Substitutions in a nanobody against Treponema ribonuclease VapC

The target is ribonuclease VapC from Treponema: MGTFLMLYLCDTCILIDYLRGKLEAQQKLQQDREQGLGMSSVTYMELMVGALNKREAGIIKKAFSDFEIVEISETISIKAKHLIEKYTKSHGLLIPDALIASTALELGLPLYTTNIKDFRFITDLILA

The starting binder is a nanobody (VHH): EVQLVESGGGLVQAGGSLRLSCVASGIDVEDTVMAWYRQPPGNERDWVATIIADRITYADSVKGRFTVSRDNAKNTLYLQMNSLEPEDTATYYCWDLISQIWGQGTLVTVSS

The predicted pose of the binder on its target:
């Protein structure tokens, strides 16, 4: 499905919880995925890095094959630089989180995460 | 068509052991994310354990007592349940994340 039909963007922690069977993540994603869900390419890369081997990585790719993977555009990169300038010294904002938040902001989508404190200080970001 | 069939449930005294089986068809158990869930009588379904490739994770309530394993030649997922407690009484289900198919369940009753 195209990028214009996404309900929300999923942070890395949520997708890890889903893969590990945490019931809250399983129920919410199962309920919502037919409306279209997405992840940042940063999240996709974090999932691939976190896999123990190529076999696990292949299964993860298959498990999320219906998710839209949103690439880092020029505008997303520029937003992430501004978020880092604004929040890294005050709130410890890290580069992966800045890119993920910028993706959600650029698309006007809520971000679904369990790491509320890592994102809630970012102006205009809606948490799902 | 993906089908999952659980078996091995029954009545056991507290402290006892059971091994549950989940035989799959229509998907290879080694090429997906499989999980065990349980539903205690009158309660919501709870997560027990998940296996992806060679990584296995367990709910805190069963860690150290339950063990998941897989026999790829028989296309079967197992749940070895040791040191059973009355609180483990439930219908146990296997689940395939990729197809989102549940088995029909197998009842485990642990008597004090």
């Amino acid at each position: 499905m195209g990028t214009f039909l996404m309900l929300y963007l999923c942070d890395t922690c949520i997708l890890i919880d889903y893969l590990r069977g945490k019931l809250e993540a399983q129920q919410k994603l199962q309920q919502d995925r037919e409306q279209g869900l997405g992840m940042s390419s940063v999240t996709y890369m974090e999932l691939m890095v976190g896999a123990l081997n190529k076999r696990e990585a292949g299964i993860i790719k298959k498990a999320f094959s219906d998710f839209e993977i949103v690439e880092i555009s020029e505008t997303i990169s520029i937003k992430a630089k501004h978020l880092i300038e604004k929040y890294t010294k005050s709130h410890g904002l890290l580069i992966p989180d800045a890119l993920i938040a910028s993706t959600a902001l650029e698309l006007g989508l809520p971000l679904y995460t369990t790491n509320i404190k890592d994102f809630r200080f970012i102006t205009d970001l809606i948490l799902a | 068509e993906v089908q999952l069939v659980e078996s091995g449930g029954g009545l056991v005294q507290a402290g006892g052991s059971l091994r549950l089986s989940c035989v799959a068809s229509g998907i290879d158990v080694e090429d997906t994310v499989m999980a065990w869930y349980r539903q205690p009588p009158g309660n919501e379904r709870d997560w027990v354990a998940t296996i992806i490739a060679d990584r296995i994770t367990y709910a805190d309530s069963v860690k150290g007592r339950f063990t998941v394993s897989r026999d790829n030649a028989k296309n079967t997922l197992y749940l070895q349940m040791n040191s059973l407690e009355p609180e483990d009484t439930a219908t146990y289900y296997c689940w395939d994340l990729i197809s989102q198919i549940w088995g029909q369940g197998t009842l485990v009753t642990v008597s004090s």

The site is largely helical. One side comprises target Tyr18 through Leu23, with Gln26, Gln30 and Arg33. The other runs from target Gly50 to Ala63 and sets the charged Arg55 and Glu56 beside the hydrophobic Ile59. The binder's CDR2 meets target Arg20, Glu56 and Ile59, its CDR3 covers target Tyr18, Leu19, Lys62 and Ala63, and its framework residues Tyr37 and Trp47 also take part.

Numbering is sequential along each chain and follows no antibody scheme. All structures and binding outcomes are computational estimates, and none has been measured. Each mutant is made from the running best, initially the starting binder.

1. Binding to the target under Arg55Leu is predicted to be greatly impaired. In CDR2, binder Arg55 forms a salt bridge with target Glu56, hydrogen-bonds to the backbone of target Gly50 and rests against target Leu52. Leucine can supply neither polar interaction, which may explain the loss, although the mutant has no reliable model.

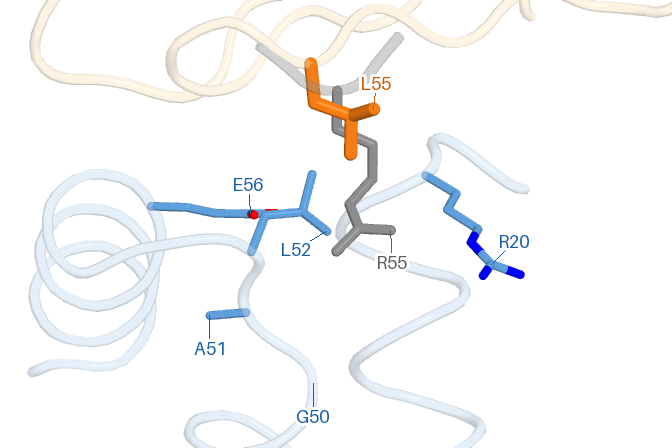
Arg55Leu, with the old side chain in gray, the new one in orange and target residues, including Gly50, Leu52 and Glu56, in blue. Only one of the repeated predictions is pictured each time, with dashes for its possible hydrogen bonds; a bond that most other predictions lack is treated as absent in the text.

2. The Arg55Asp + Leu97Pro mutant is expected to bind the target far worse. Aspartate puts a negative charge beside target Glu56, where there was a salt bridge. In CDR3, proline keeps contact with target Tyr18 and adds a backbone hydrogen bond to it, but loses target Leu19. Charge repulsion and poorer packing are both plausible causes, and this mutant cannot separate them.

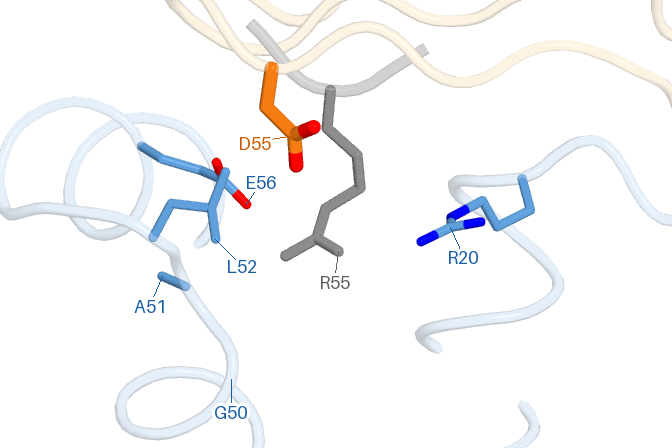
Arg55Asp beside target Gly50, Leu52 and Glu56.

3. In comparison to the running best, the binder carrying Val29Phe + Ala53Leu shows a predicted gain in affinity. Position 29 in CDR1 makes no consistent target contact with either side chain. In CDR2, Leu53 retains alanine's contacts with target Arg55 and Glu56 and extends to Ile59. Elsewhere, binder Asp31, Trp95 and Gln100 gain contacts with target Ile59, Tyr18 and Arg33, respectively, while hydrogen bonds to target Arg55 and Gly50 and a contact with Ile60 disappear. Covering Ile59 may help, but neither substitution can be credited alone. Both are carried forward.

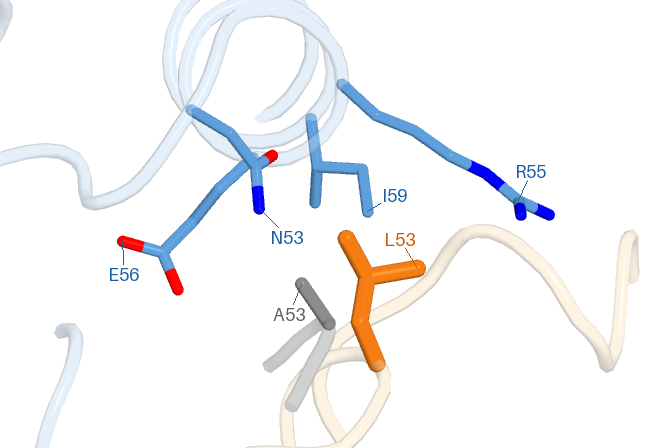
Ala53Leu with target Asn53, Arg55, Glu56 and Ile59.

4. Modelled binding under Ile52Leu is improved. Either side chain at this CDR2 position lies against target Glu56 and Ile59, and binder Glu30 regains its backbone hydrogen bond to target Arg55. Moving the branch point one carbon outward may ease the fit, although the unchanged partners do not establish this. Leu52 joins the running best.

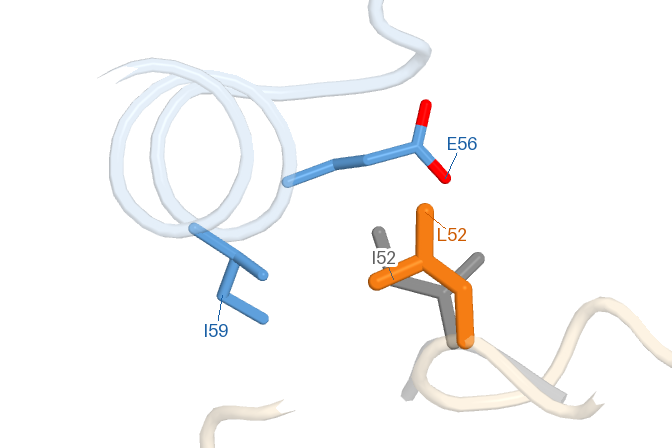
Ile52Leu with target Glu56 and Ile59.

5. The Leu97Gln mutant is predicted to bind far worse. Glutamine touches the same target residues as leucine now does: Tyr18, Leu19 and Ala63. Binder Tyr37 also shifts from target Leu23 to Gln26. The likely cost is that a polar amide gives up water to sit on a largely nonpolar patch, so keeping the same neighbors need not preserve an interaction's value.

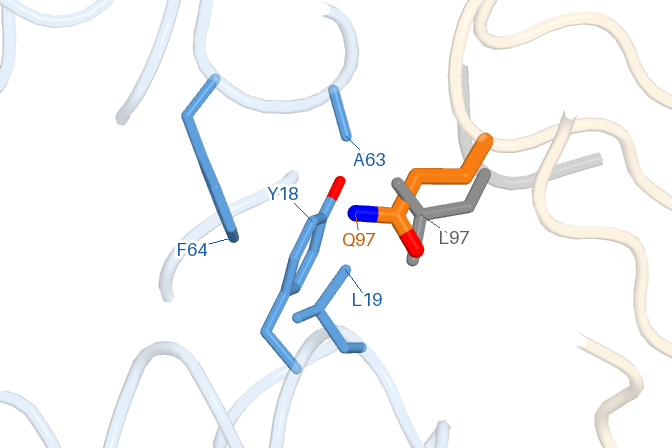
Leu97Gln among target Tyr18, Leu19, Ala63 and Phe64.

6. Relative to the running best, the binder carrying Leu53Phe shows a large loss of computed affinity. Leucine fits against target Arg55, Glu56 and Ile59, whereas the mutant cannot be placed with confidence. Since both side chains are hydrophobic, the size or rigidity of the ring is the probable difficulty.

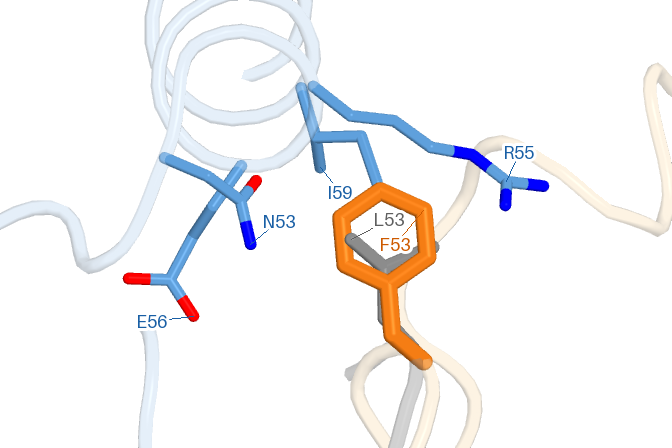
Leu53Phe near target Arg55, Glu56 and Ile59.

7. Binding under Leu52Arg is predicted to be severely impaired. Binder Leu52 contacts target Glu56 and Ile59, and no dependable complex emerges with arginine. Although arginine could in principle pair with Glu56, its length and charge seem ill suited to a position that packs against Ile59.

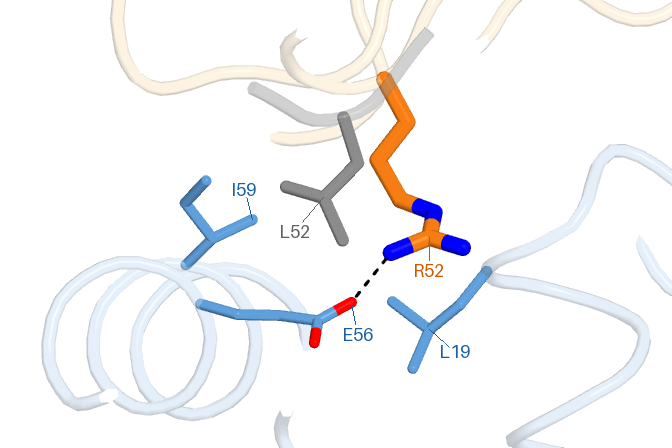
Leu52Arg with target Leu19, Glu56 and Ile59.

8. The Thr32Val mutant is expected to bind much worse. Threonine in CDR1 only grazes target Ile59, and valine makes no lasting contact. Binder Val33 now reaches Ile59, but binder Glu30 loses a salt bridge to target Arg55. The direct contacts hardly explain so large an effect; the threonine hydroxyl may help to shape the loop.

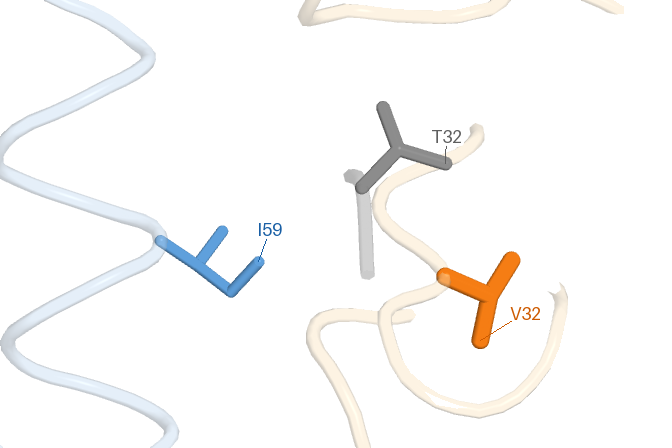
Thr32Val and target Ile59.

9. Compared with the running best, the binder carrying Leu97Val shows a large predicted loss of affinity. The shorter valine keeps target Tyr18 but no longer reaches Leu19 or Ala63, and binder Tyr37 again trades target Leu23 for Gln26. Together with the glutamine mutant, this suggests that position 97 needs both reach and nonpolar character.

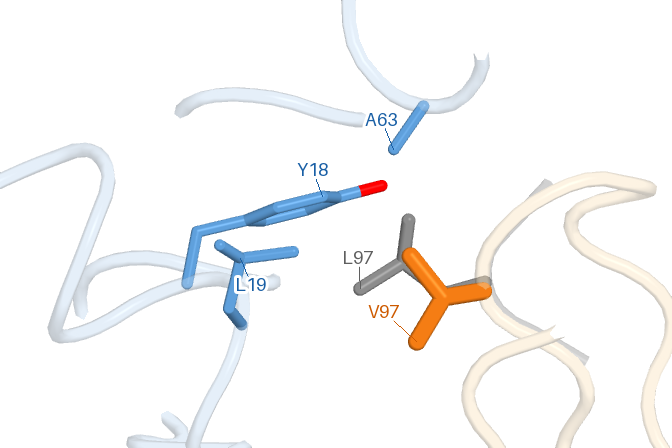
Leu97Val with target Tyr18, Leu19 and Ala63.

10. Computed binding under Arg55Ser is greatly impaired. The small serine loses both the salt bridge to target Glu56 and the packing against target Leu52. As with leucine at this position, the result points to the value of a long, positively charged side chain.

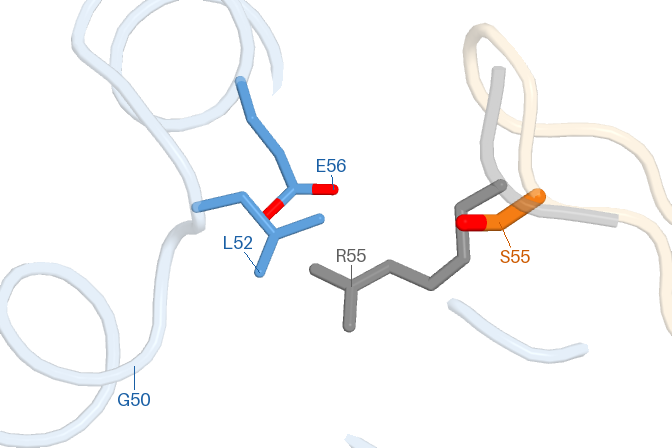
Arg55Ser with target Gly50, Leu52 and Glu56.

11. The Thr50Glu + Arg55Lys mutant is predicted to bind far worse. In CDR2, Thr50 lies against target Arg20 and hydrogen-bonds to its backbone, while binder Arg55 pairs with target Glu56. The mutant yields no trustworthy structure. Glutamate may sacrifice the hydrogen bond, and lysine keeps arginine's charge without its geometry, but the fault cannot be assigned to either.

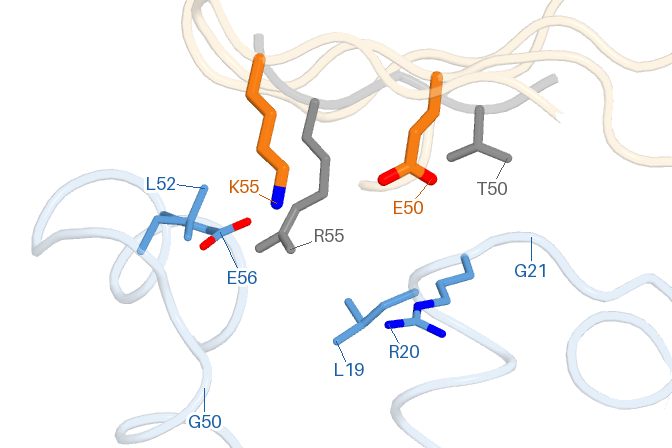
Thr50Glu + Arg55Lys near target Arg20, Leu52 and Glu56.

12. Against the running best, the binder carrying Thr32Ser shows a loss of modelled affinity. The marginal contact with target Ile59 disappears, as does the backbone hydrogen bond from binder Glu30 to target Arg55, although binder Tyr37 and Trp47 gain contacts with target Gln26 and Arg20. Serine keeps the hydroxyl and costs less than valine, suggesting that threonine's hydroxyl and methyl groups both support CDR1.

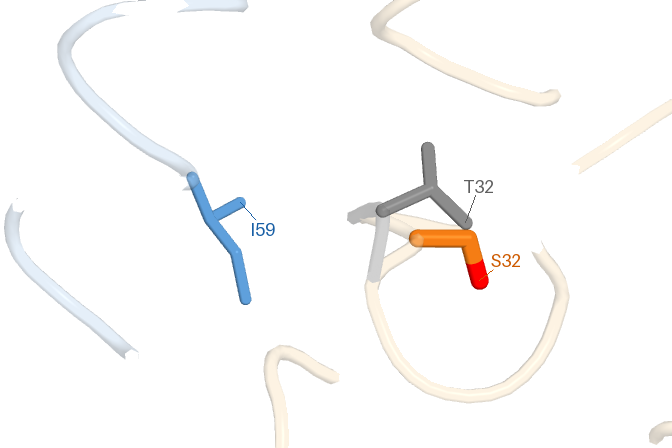
Thr32Ser and target Ile59.

13. Binding under Gln100Lys is expected to be impaired. In CDR3, glutamine hydrogen-bonds to target Tyr18 and Arg33 and, through its backbone, to target Gln30. Lysine touches Gln30 and Arg33 but makes none of these bonds, and its positive charge close to Arg33 probably adds repulsion.

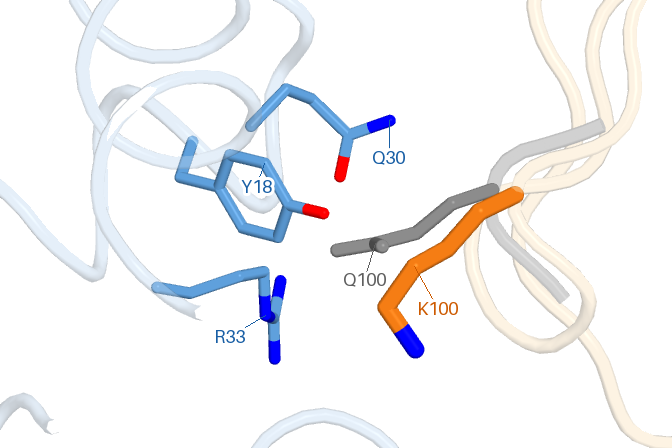
Gln100Lys among target Tyr18, Gln30 and Arg33.

14. The Thr50Tyr + Ile98Leu mutant is computed to bind far worse. Binder Thr50 engages the backbone of target Arg20, and Ile98 in CDR3 rests on target Lys62 and Ala63. The mutant's placement is too uncertain to reveal new contacts. Tyrosine may crowd the space around threonine, but the altered branching at position 98 could also contribute.

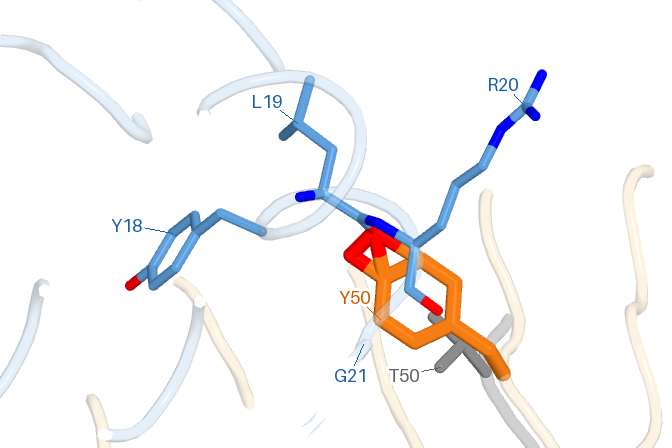
Thr50Tyr beside target Tyr18, Leu19, Arg20 and Gly21.

15. In comparison to the running best, the binder carrying Thr57Phe shows a predicted gain in affinity. Threonine at this CDR2 position scarcely reaches target Arg20, whereas phenylalanine packs against it. An aromatic face suits arginine's chain and flat, charged tip, so added packing, perhaps with a cation–π interaction, is the likely benefit. Phe57 is carried forward.

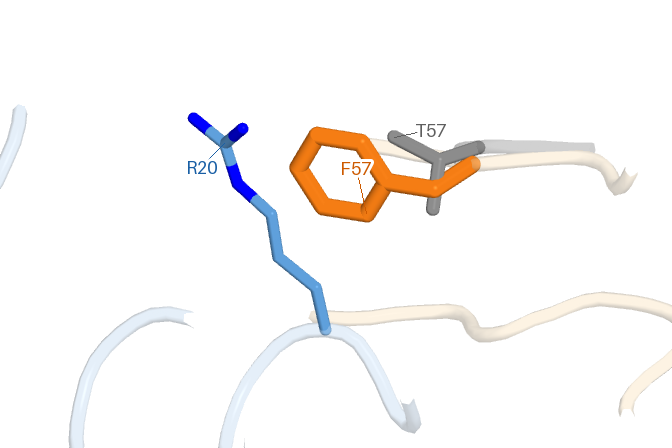
Thr57Phe and target Arg20.

16. Predicted binding under Phe57Asn is impaired. Asparagine, like the original threonine, only brushes target Arg20. This supports the inference that the ring supplies packing that small polar side chains cannot, and Phe57 stays.

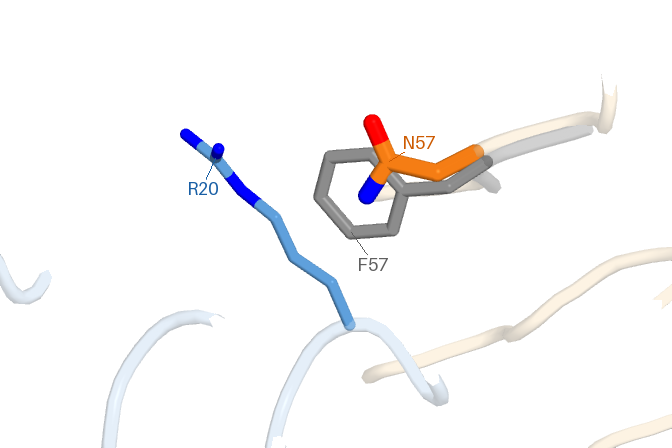
Phe57Asn and target Arg20.

The best design overall carries Val29Phe + Ile52Leu + Ala53Leu + Thr57Phe. Its interface is modelled with confidence, and it is predicted to bind far better than the starting nanobody.

Its sequence is: EVQLVESGGGLVQAGGSLRLSCVASGIDFEDTVMAWYRQPPGNERDWVATILLDRIFYADSVKGRFTVSRDNAKNTLYLQMNSLEPEDTATYYCWDLISQIWGQGTLVTVSS

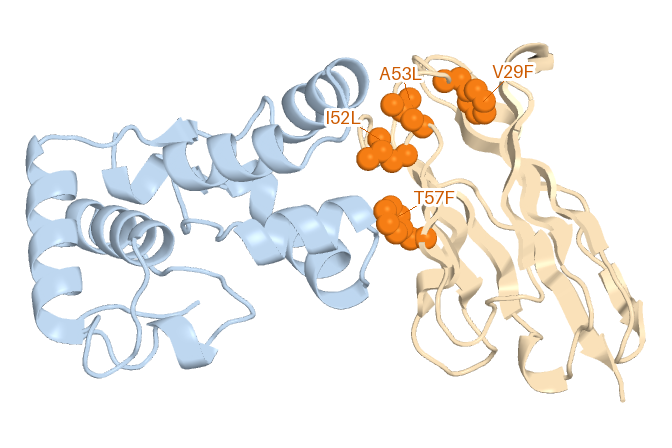
The final complex, with the target in pale blue, the binder in pale orange and the side chains that differ from the start as orange spheres.

Against this target, the predictions favor an interface carried by CDR2 and CDR3. In CDR2, they favor leucines at positions 52 and 53 over target Glu56 and Ile59, although the gain with Leu53 is seen only alongside Phe29. They also favor arginine at binder position 55 to pair with target Glu56, and an aromatic ring at 57 against target Arg20. In CDR3, leucine at 97 spans target Tyr18, Leu19 and Ala63, while a neutral glutamine at 100 hydrogen-bonds to target Arg33. Binder Thr32 is worth keeping despite its slight contact, as are Thr50 and Ile98 on the weaker evidence of paired substitutions.

The predictions disfavor removing the binder's salt bridge at 55, placing positive charge at 52 or 100, enlarging 53 to an aromatic ring, and making 97 shorter or polar.